The starting design is a 72-residue minibinder with two helices and a C-terminal tail, modelled against a LuxR-family regulatory protein from Marinobacterium.

Starting design: SLEEKREAFLKFNRKLLELMDELAEAYRKAGGSEESRKRLKEEKEKIWKKMEKAWEELEKGTGNGDDSFLFQ

Target: MRLLIQAERSDLQQRWQDALLQADVEIAVVPCGTPPQQDDLVLVHWSALSGEQRNALLACAKTSRLILLVDHPLLDEGEALLAQGIYGYANTFIQVSLLPDVVSTVAHGDLWIWPELMQRLLKRLLQRPATPQPDITEWGLSQREQEVLAELGAGRSNKLIARKLDITERTVKAHVSSILEKVGVHDRVELILKLRGAQPPQ

Folding the sequences together gives this model.
């Protein structure tokens, strides 16, 4: 798993690299605007990007996990960006001791955002009705991902899935994250809602 | 202290992710019957209360939800 650091300021590049020396990811410092590959994590100085660079990066949000660091975080901005599929939204100058936690959280397929935005997200999910189940064959899941998805649909926790499939919880979380990306949803609740949605019989 | 505030923030984050998992489970158990929808509503109310409690614990641990410790 690779983490792209995209910041034009060398002090930010160094700050982020130093904080992540012991992180379990391969780090590459690349120019802003470098397109990520599928499954890349991107840690980017969002405030320094042009509008065209921002749009290009957001177009990759379904295949790459974007962590946007902004100089002046705004709640409405963060919510709009989450709706576009980003995984992280935080201040550019976040305490460096937190950066390993940010990267680890997103690497496991979870969101990293500040508390008020996290609470707002959960409130919105609590208010969603059930939806029709989609045709899952179009999601391009691997055989292992299909096994994990079946266990999720059967109501099993990550711990129970790990035990049943004889793998670690960390591995289950990685599969869940890959499923979320391929299905095009941002969290486990949204995934389950999609699995619950059934087309009416003809 | 800074470490205590950091721990309160991380605990809050983990708790809300757990609540998202509980919510997914509640939807999974829900059927189409009126009784199943009533049980789902009750589970959502329980999750909402847990979310409110987690927020209160965050506020106590960070001094009224002050997130300035997240910067610099």
């Amino acid at each position: 798993m690779r983490l792209l650091i995209q910041a034009e300021r060398s002090d930010l590049q160094q700050r982020w690299q130093d904080a992540l020396l012991q992180a379990d990811v391969e780090i590459a410092v690349v120019p802003c605007g470098t397109p990520p590959q599928q499954d890349d994590l991107v840690l980017v100085h969002w405030s320094a990007l042009s509008g065209e660079q921002r749009n290009a990066l957001l177009a990759c949000a379904k295949t790459s996990r974007l962590i946007l660091l902004v100089d002046h975080p705004l709640l409405d901005e963060g919510e709009a960006l989450l709706a576009q599929g980003i995984y992280g939204y935080a201040n550019t100058f976040i305490q460096v001791s937190l950066l390993p936690d940010v990267v680890s959280t997103v690497a496991h397929g979870d969101l990293w955002i500040w508390p008020e935005l996290m609470q707002r997200l959960l409130k919105r999910l609590l208010q969603r009705p059930a939806t029709p189940q989609p045709d899952i064959t179009e999601w391009g899941l691997s055989q292992r991902e299909q096994e994990v998805l079946a266990e999720l649909g059967a109501g099993r926790s990550n711990k129970l899935i790990a035990r049943k499939l004889d793998i670690t919880e960390r591995t289950v979380k990685a599969h869940v994250s890959s499923i979320l990306e391929k299905v095009g949803v941002h969290d486990r609740v949204e995934l389950i809602l999609k699995l619950r949605g059934a087309q009416p019989p003809q | 202290s800074l470490e205590e505030k950091r721990e309160a923030f991380l605990k809050f984050n983990r708790k809300l992710l757990e609540l998202m998992d509980e919510l997914a489970e509640a939807y999974r158990k829900a059927g189409g019957s009126e009784e199943s929808r009533k049980r789902l509503k009750e589970e959502k109310e329980k999750i909402w209360k847990k979310m409110e409690k987690a927020w209160e614990e965050l506020e106590k641990g960070t001094g009224n939800g002050d997130d300035s410790f997240l910067f610099q």

Binder helix 1 runs from target Leu98 and Trp112 along a largely hydrophobic helical face that includes Pro115, Met118, Leu122, Leu125 and Leu126. Helix 2 flanks the same face, and the tail forms backbone hydrogen bonds with target Phe93 and Gln95. All structures and binding changes here are computed, not measured. Each design is compared with the reference, the best design so far, which is initially the starting one.

The first design is M51K/F71S. Met51 in helix 2 lies against target Gln119, Leu122 and Lys123, and Phe71 in the tail meets target Asn91. The pair is predicted to be neutral, and the reference stays. Lys51 hydrogen-bonds to Gln119 and still touches Leu122, while Ser71 only grazes the target. Lysine's long aliphatic stem may stand in for methionine.

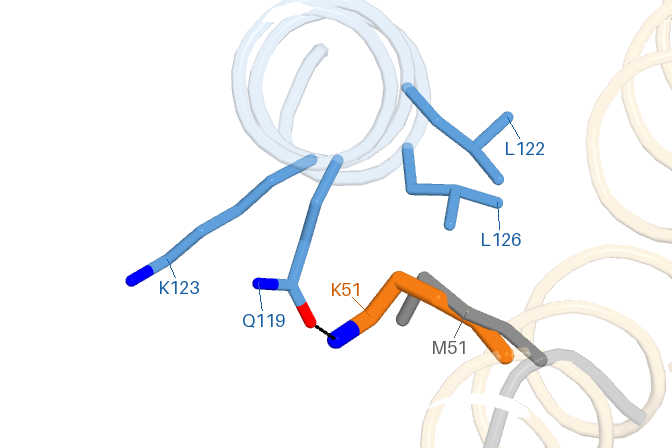
M51K beside target Gln119, Leu122 and Lys123, with the old side chain gray, the new one orange and target residues blue. Here and below, any dashes link polar atoms that lie close in one sampled model; a bond that most other predictions lack is treated as absent in the text.

In L17R/K29D/K44I, Leu17 of helix 1 starts against target Asp110 and Met118, and Lys29 has no lasting contact. Lys44 of helix 2 hydrogen-bonds to the backbone of target Leu126 and Arg128. The design is predicted to weaken binding greatly and is dropped. It cannot be placed reliably, so there are no new contacts to interpret, although isoleucine could not make Lys44's side-chain hydrogen bonds.

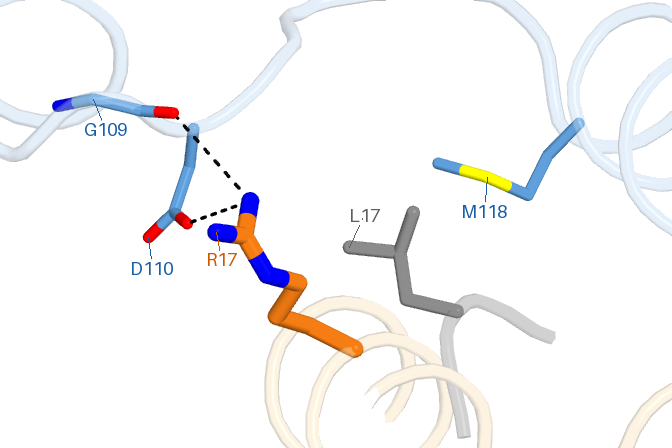
L17R with target Gly109, Asp110 and Met118.

L17M/L70F/F71Y changes Leu17 and Phe71 again, along with tail residue Leu70, whose backbone pairs with target Gln95. Predicted binding is essentially unchanged, so the reference holds. Met17 keeps leucine's partners and adds target Leu111. Phe70 reaches target Leu98 but loses the backbone bond, and Tyr71 makes only glancing contact, so gains and losses may cancel.

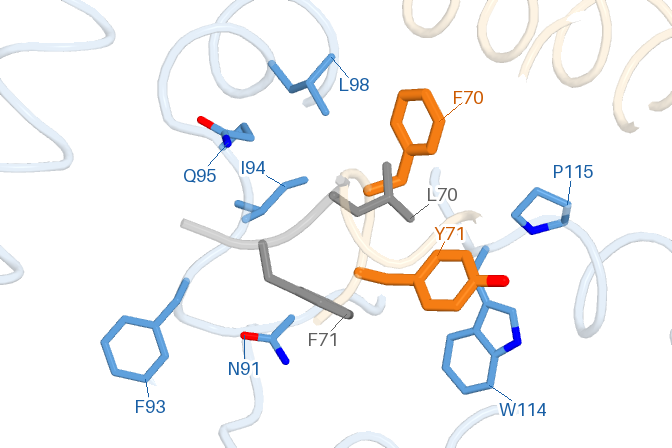
L70F/F71Y among target Asn91, Gln95, Leu98 and Trp114.

Next, L17N/L70M replaces the leucine beside target Asp110 and Met118 and the one paired with target Gln95. This is predicted to be beneficial and becomes the reference. Asn17 hydrogen-bonds to the backbone of target Leu111, and nearby binder Asn13 gains contact with target Trp112. Met70 keeps the backbone pairing while reaching target Ile94 and Leu98. An amide plausibly suits the exposed backbone, and a flexible nonpolar chain the hydrophobic patch, but their effects are not separated.

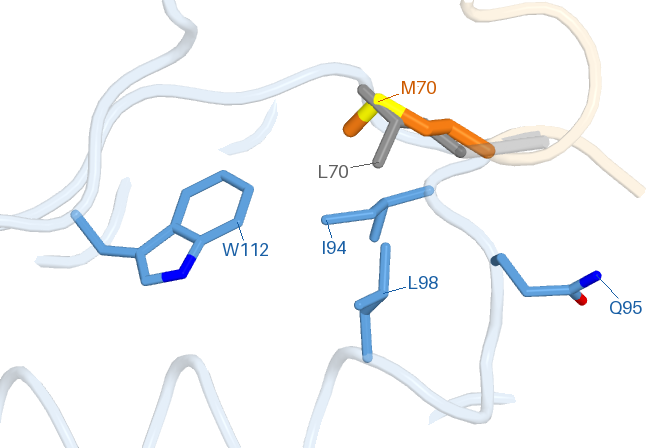
L70M with target Ile94, Gln95 and Leu98.

N13L/K44E/Q72W involves both helices and the tail. Asn13 bonds to the backbone of target Leu111, Lys44 bonds to that of target Leu126 and Arg128, and Gln72 rests on target Gln95. The combination is predicted to be strongly deleterious and is discarded. No trustworthy pose emerges. Lost hydrogen bonds are a possible cause, since neither leucine nor glutamate has a side-chain donor for a backbone carbonyl.

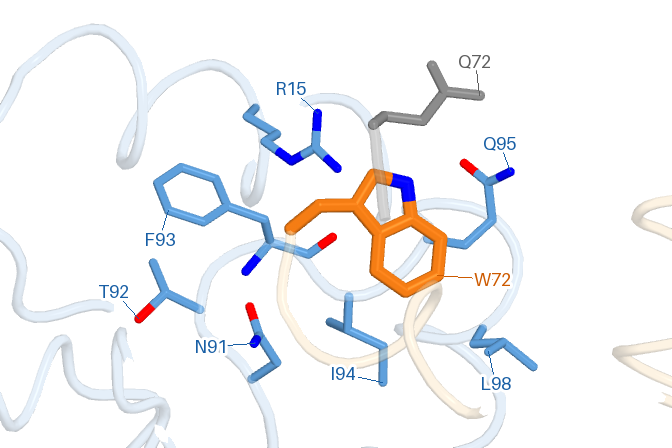
Q72W, with the variant laid onto the earlier design's pose, near target Arg15, Phe93 and Gln95.

D21R/Q72D alters Asp21, a helix 1 residue without a steady partner, and the terminal Gln72 beside target Gln95. It is predicted to strengthen binding, and both substitutions are carried forward. Arg21 forms a salt bridge with target Asp110. Asp72 forms another with target Arg15, and its backbone pairs with target Phe93. Each new charge meets an opposite one, which likely contributes to the gain.

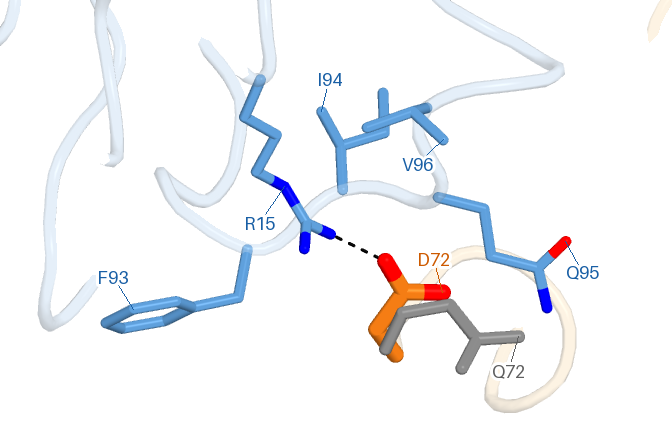
Q72D with target Arg15, Phe93 and Gln95.

K44W/W55T falls within helix 2, where Lys44 touches target Leu126 and Trp55 covers target Pro115, Glu116 and Gln119. Binding is predicted to weaken sharply, and the reference is kept. Trp44 still meets Leu126, but Thr55 hardly reaches Gln119. The binder shifts, and its Tyr27 loses a hydrogen bond to the backbone of target Leu125. Either the missing aromatic surface at 55 or the extra bulk at 44 could unseat it.

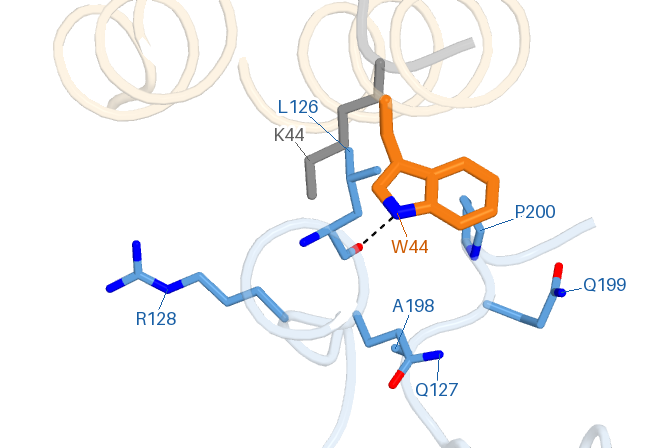
K44W near target Leu126, Gln127 and Arg128.

F9L/D67W replaces Phe9, which sits in helix 1 against target Trp112 and Pro115, and Asp67, a tail residue with no persistent contact. The pair is predicted to be beneficial and gives the new reference. Leu9 retains both partners and adds target Leu98, while Trp67 settles against Pro115. The gain may come from burying more nonpolar surface in this region.

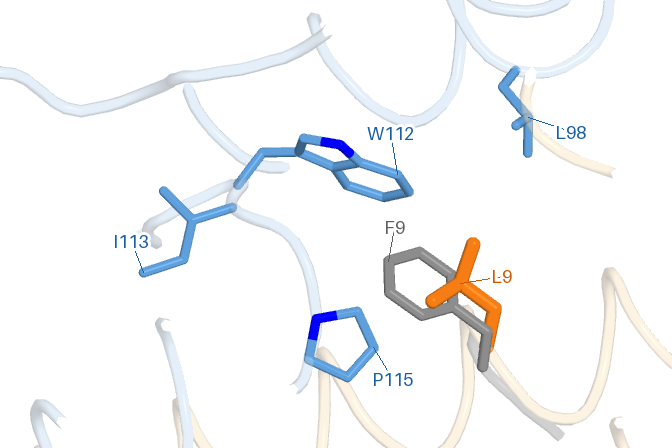
F9L among target Leu98, Trp112 and Pro115.

N13D/M20Q changes the middle of helix 1. Asn13 bonds to the backbone of target Leu111, and Met20 nestles among target Leu111, Met118, Leu121 and Leu122. The predicted effect is severely deleterious, so neither is kept. Asp13 still touches target Trp112 but loses the hydrogen bond, and Gln20 only skims the hydrophobic patch. Removing a donor and placing a polar amide among leucines are both probably costly.

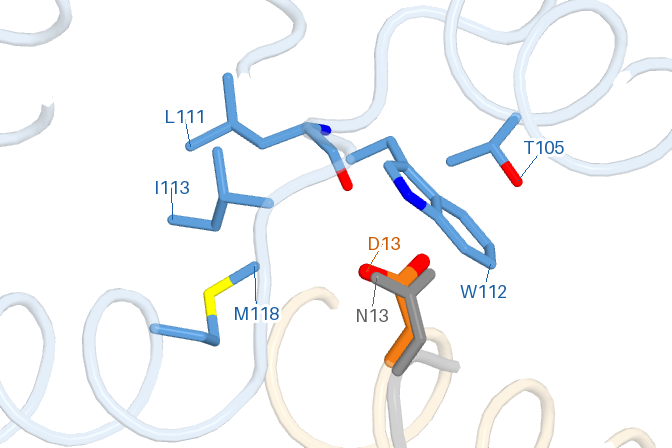
N13D with target Leu111, Trp112 and Ile113.

In L2F/L16M/G32H, Leu2 of helix 1 initially just brushes target Gln95, Leu16 contacts target Met118 and Leu122, and Gly32 lies unengaged between the binder's helices. The design is predicted to strengthen binding and takes over as the reference. Phe2 spreads across target Gln95, Ser97 and Leu98, Met16 adds target Gln119, and His32 finds no stable partner. Greater reach at 2 and 16 is a reasonable explanation.

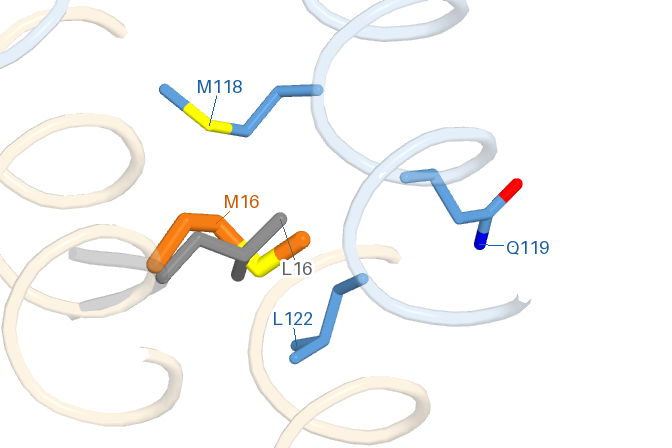
L16M, with the old binder laid onto the new pose, beside target Met118, Gln119 and Leu122.

R37W/E43D changes two helix 2 residues that have no consistent contact with the target. It is predicted to be neutral and is not adopted. Trp37 and Asp43 also stay out of the interface, which presumably explains why even a large aromatic group makes little difference.

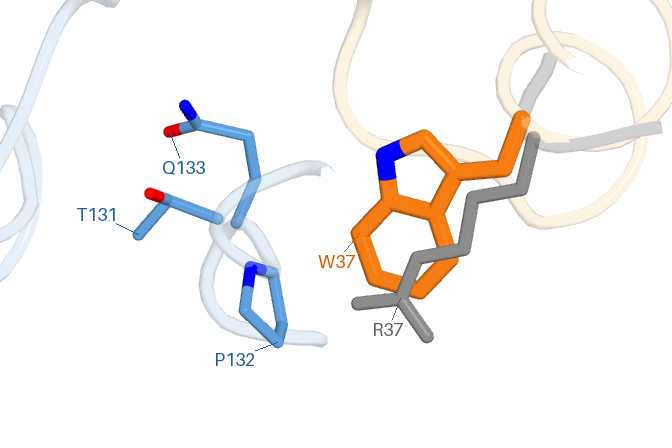
R37W, with the old binder laid onto the new pose, and target Thr131, Pro132 and Gln133.

With K44L/F69Y, the outgoing Lys44 touches target Leu126 and bonds to the backbone of target Arg128, while tail residue Phe69 grazes target Gln95. The pair is predicted to weaken binding and is set aside. Leu44 keeps the Leu126 contact without the hydrogen bond, Tyr69 remains peripheral, and the pose moves. Every design lacking Lys44 has fared worse, suggesting that its amine matters at the end of the target helix, though it has not been changed alone.

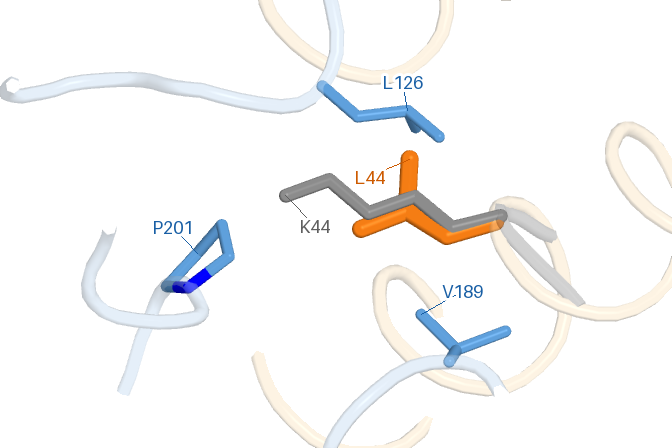
K44L, with the old binder laid onto the new pose, and target Leu126, Val189 and Pro201.

N17L/D72Q restores two starting residues. In the reference, Asn17 touches target Asp110 and bonds to the backbone of target Leu111. Asp72 pairs with the backbone of target Phe93, although its salt bridge is absent from this model. The reversal is predicted to be neutral, leaving the reference in place. Both Leu17 and binder Asn13 now lack their bonds to Leu111, but Leu17 regains target Met118 and Gln72 hydrogen-bonds to target Gln95. These exchanges may balance.

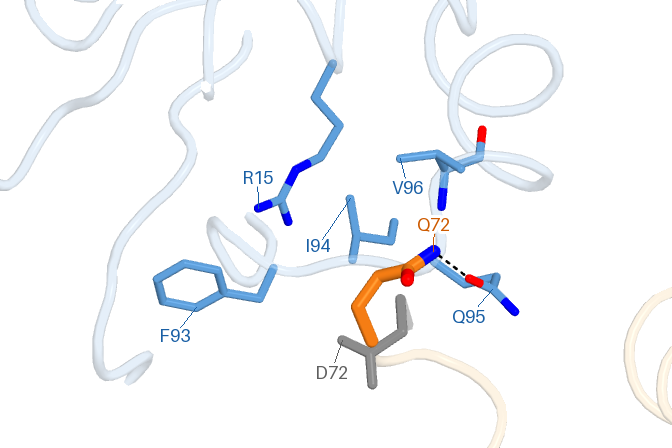
D72Q beside target Arg15, Phe93 and Gln95.

I47M/W67K replaces Ile47 of helix 2, next to target Leu126, and Trp67, which lies on target Pro115 and hydrogen-bonds to target Glu116. Little change in binding is predicted, and the reference stands. Met47 keeps the Leu126 contact. Lys67 lies along both of tryptophan's partners and forms a salt bridge with Glu116, which may compensate for the lost ring.

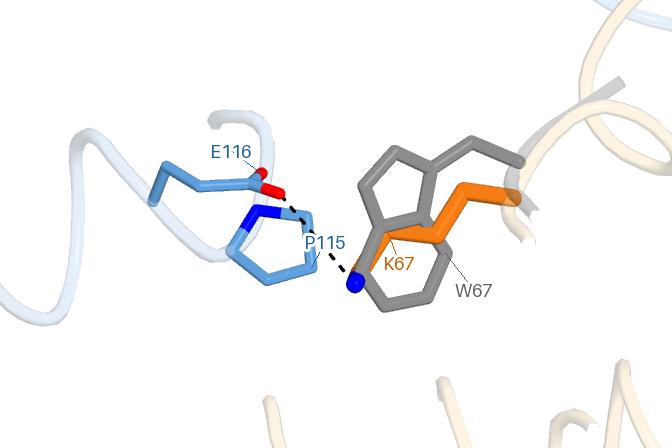
W67K with target Pro115 and Glu116.

In R28T/M70T, Arg28 of helix 1 starts with a hydrogen bond from its backbone to target Arg196, and Met70 contacts target Gln95 and Leu98. The design is predicted to be neutral and is not carried forward. Thr28 has no steady contact, so the Arg196 bond appears dispensable. Thr70 preserves both the Leu98 contact and the backbone pairing with Gln95, apparently doing much of methionine's job.

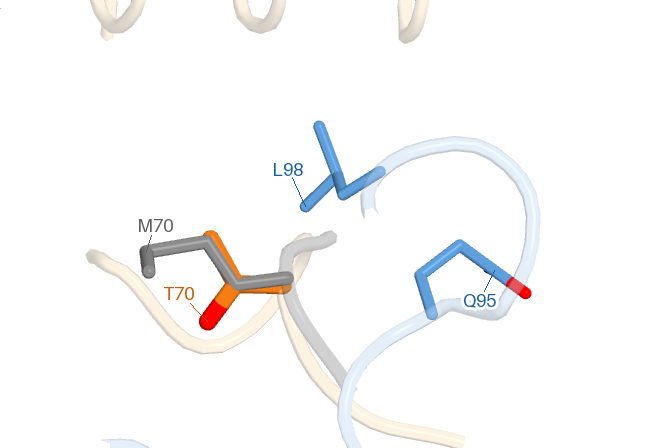
M70T with target Gln95 and Leu98.

M20I/W67F/F71V puts smaller or branched nonpolar residues in helix 1 and the tail. Met20 currently touches target Leu111, Leu121 and Leu125, Trp67 meets target Pro115 and Glu116, and Phe71 meets target Asn91. Together the substitutions are predicted to be beneficial, and the reference is updated. Ile20 retains only Leu125, Phe67 keeps both partners without the hydrogen bond, and Val71 adds target Phe93. Binder Met70 also gains Pro115, and Asp72 hydrogen-bonds to target Gln95. The tail may seat better, whereas the contacts at 20 do not explain a gain.

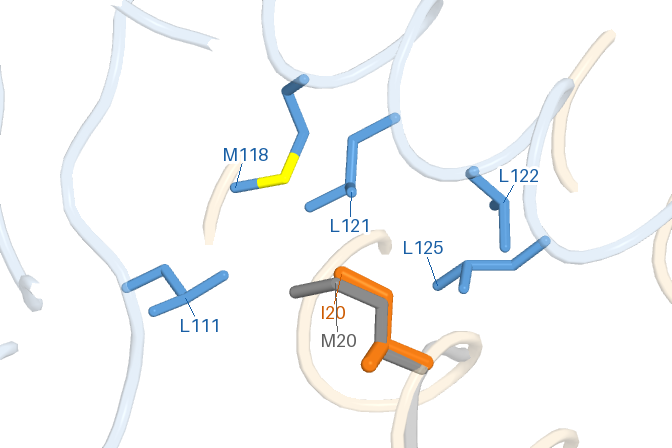
M20I, with the old binder laid onto the new pose, among target Leu111, Leu121 and Leu125.

H32N/W48Y/D72N replaces His32, which now brushes target Gln133, and Trp48 of helix 2, which lies on target Lys123 and Leu126. It also removes the charge of Asp72, here bridged to target Arg15. Binding is predicted to stay about level, so the reference remains. Asn32 touches target Pro132, Tyr48 keeps only Leu126, and Asn72 keeps only the backbone bond to target Phe93. The salt bridge seems optional, unless the new loop contact offsets its loss.

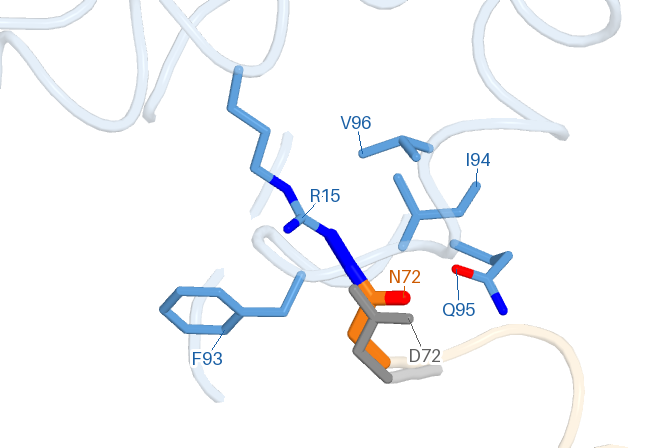
D72N near target Arg15, Phe93 and Gln95.

L9F/H32N changes Leu9, set among target Leu98, Trp112 and Pro115, and His32 at the edge of target Gln133. The predicted effect is neutral, and neither is retained. Phe9 gives up Leu98, binder Met70 loses Pro115, and Asn32 bonds to the backbone of Gln133. The new bond may offset lost packing, or position 9 may simply accept either hydrophobic residue.

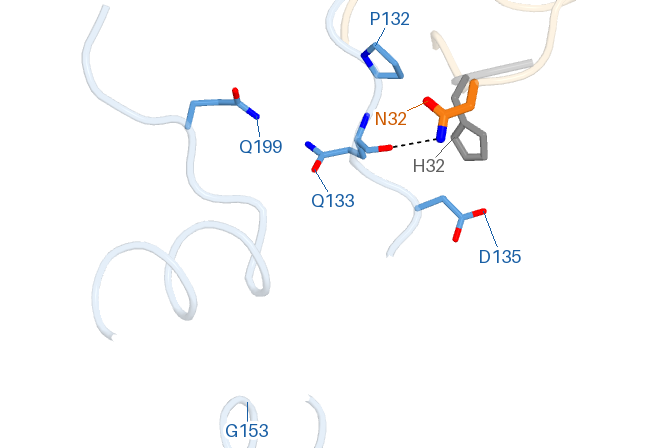
H32N with target Pro132, Gln133 and Asp135.

The best design overall is the reference established by M20I/W67F/F71V. Relative to the start it carries L2F/F9L/L16M/L17N/M20I/D21R/G32H/D67F/L70M/F71V/Q72D. Its interface is modelled with confidence, and its predicted binding is far better than that of the starting design.

Final design: SFEEKREALLKFNRKMNELIRELAEAYRKAGHSEESRKRLKEEKEKIWKKMEKAWEELEKGTGNGDFSFMVD

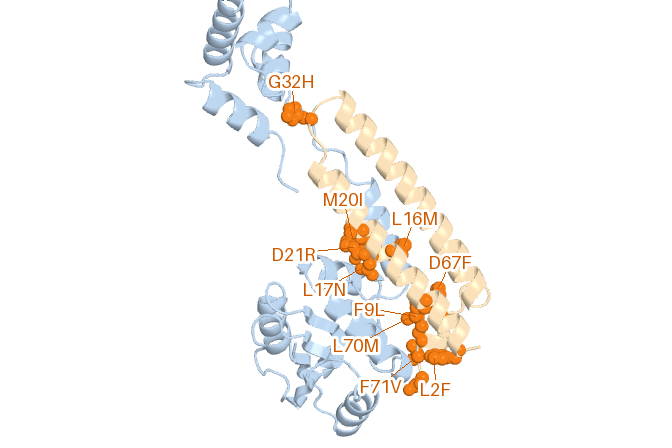
The final complex, with the target pale blue, the binder pale orange and side chains that differ from the start as orange spheres.

The predictions favor broad hydrophobic coverage of this target. Binder Phe2, Leu9 and Leu10 cover the region around target Leu98 and Trp112. Binder Phe12, Met16, Leu19, Ile20, Leu23, Ile47, Trp48, Met51, Trp55 and Leu58 line the target helix from Pro115 to Leu126. Where target backbone is exposed, the models favor side-chain donors: binder Asn13 for target Leu111, and binder Tyr27 and Lys44 for the end of that helix. Binder Arg6 and Arg21 complement target Asp101 and Asp110.

In the tail, the favored arrangement pairs the backbone at 70 and 72 with target Gln95 and Phe93, with an aromatic or long side chain at 67 against target Pro115. Binder position 17 tolerates asparagine, leucine or methionine, 72 accepts an acid or an amide, and 28, 32, 37 and 43 appear to matter little. The predictions argue against replacing Asn13 or Lys44, shrinking Trp55 or making position 20 polar, although each warning comes from designs with several substitutions.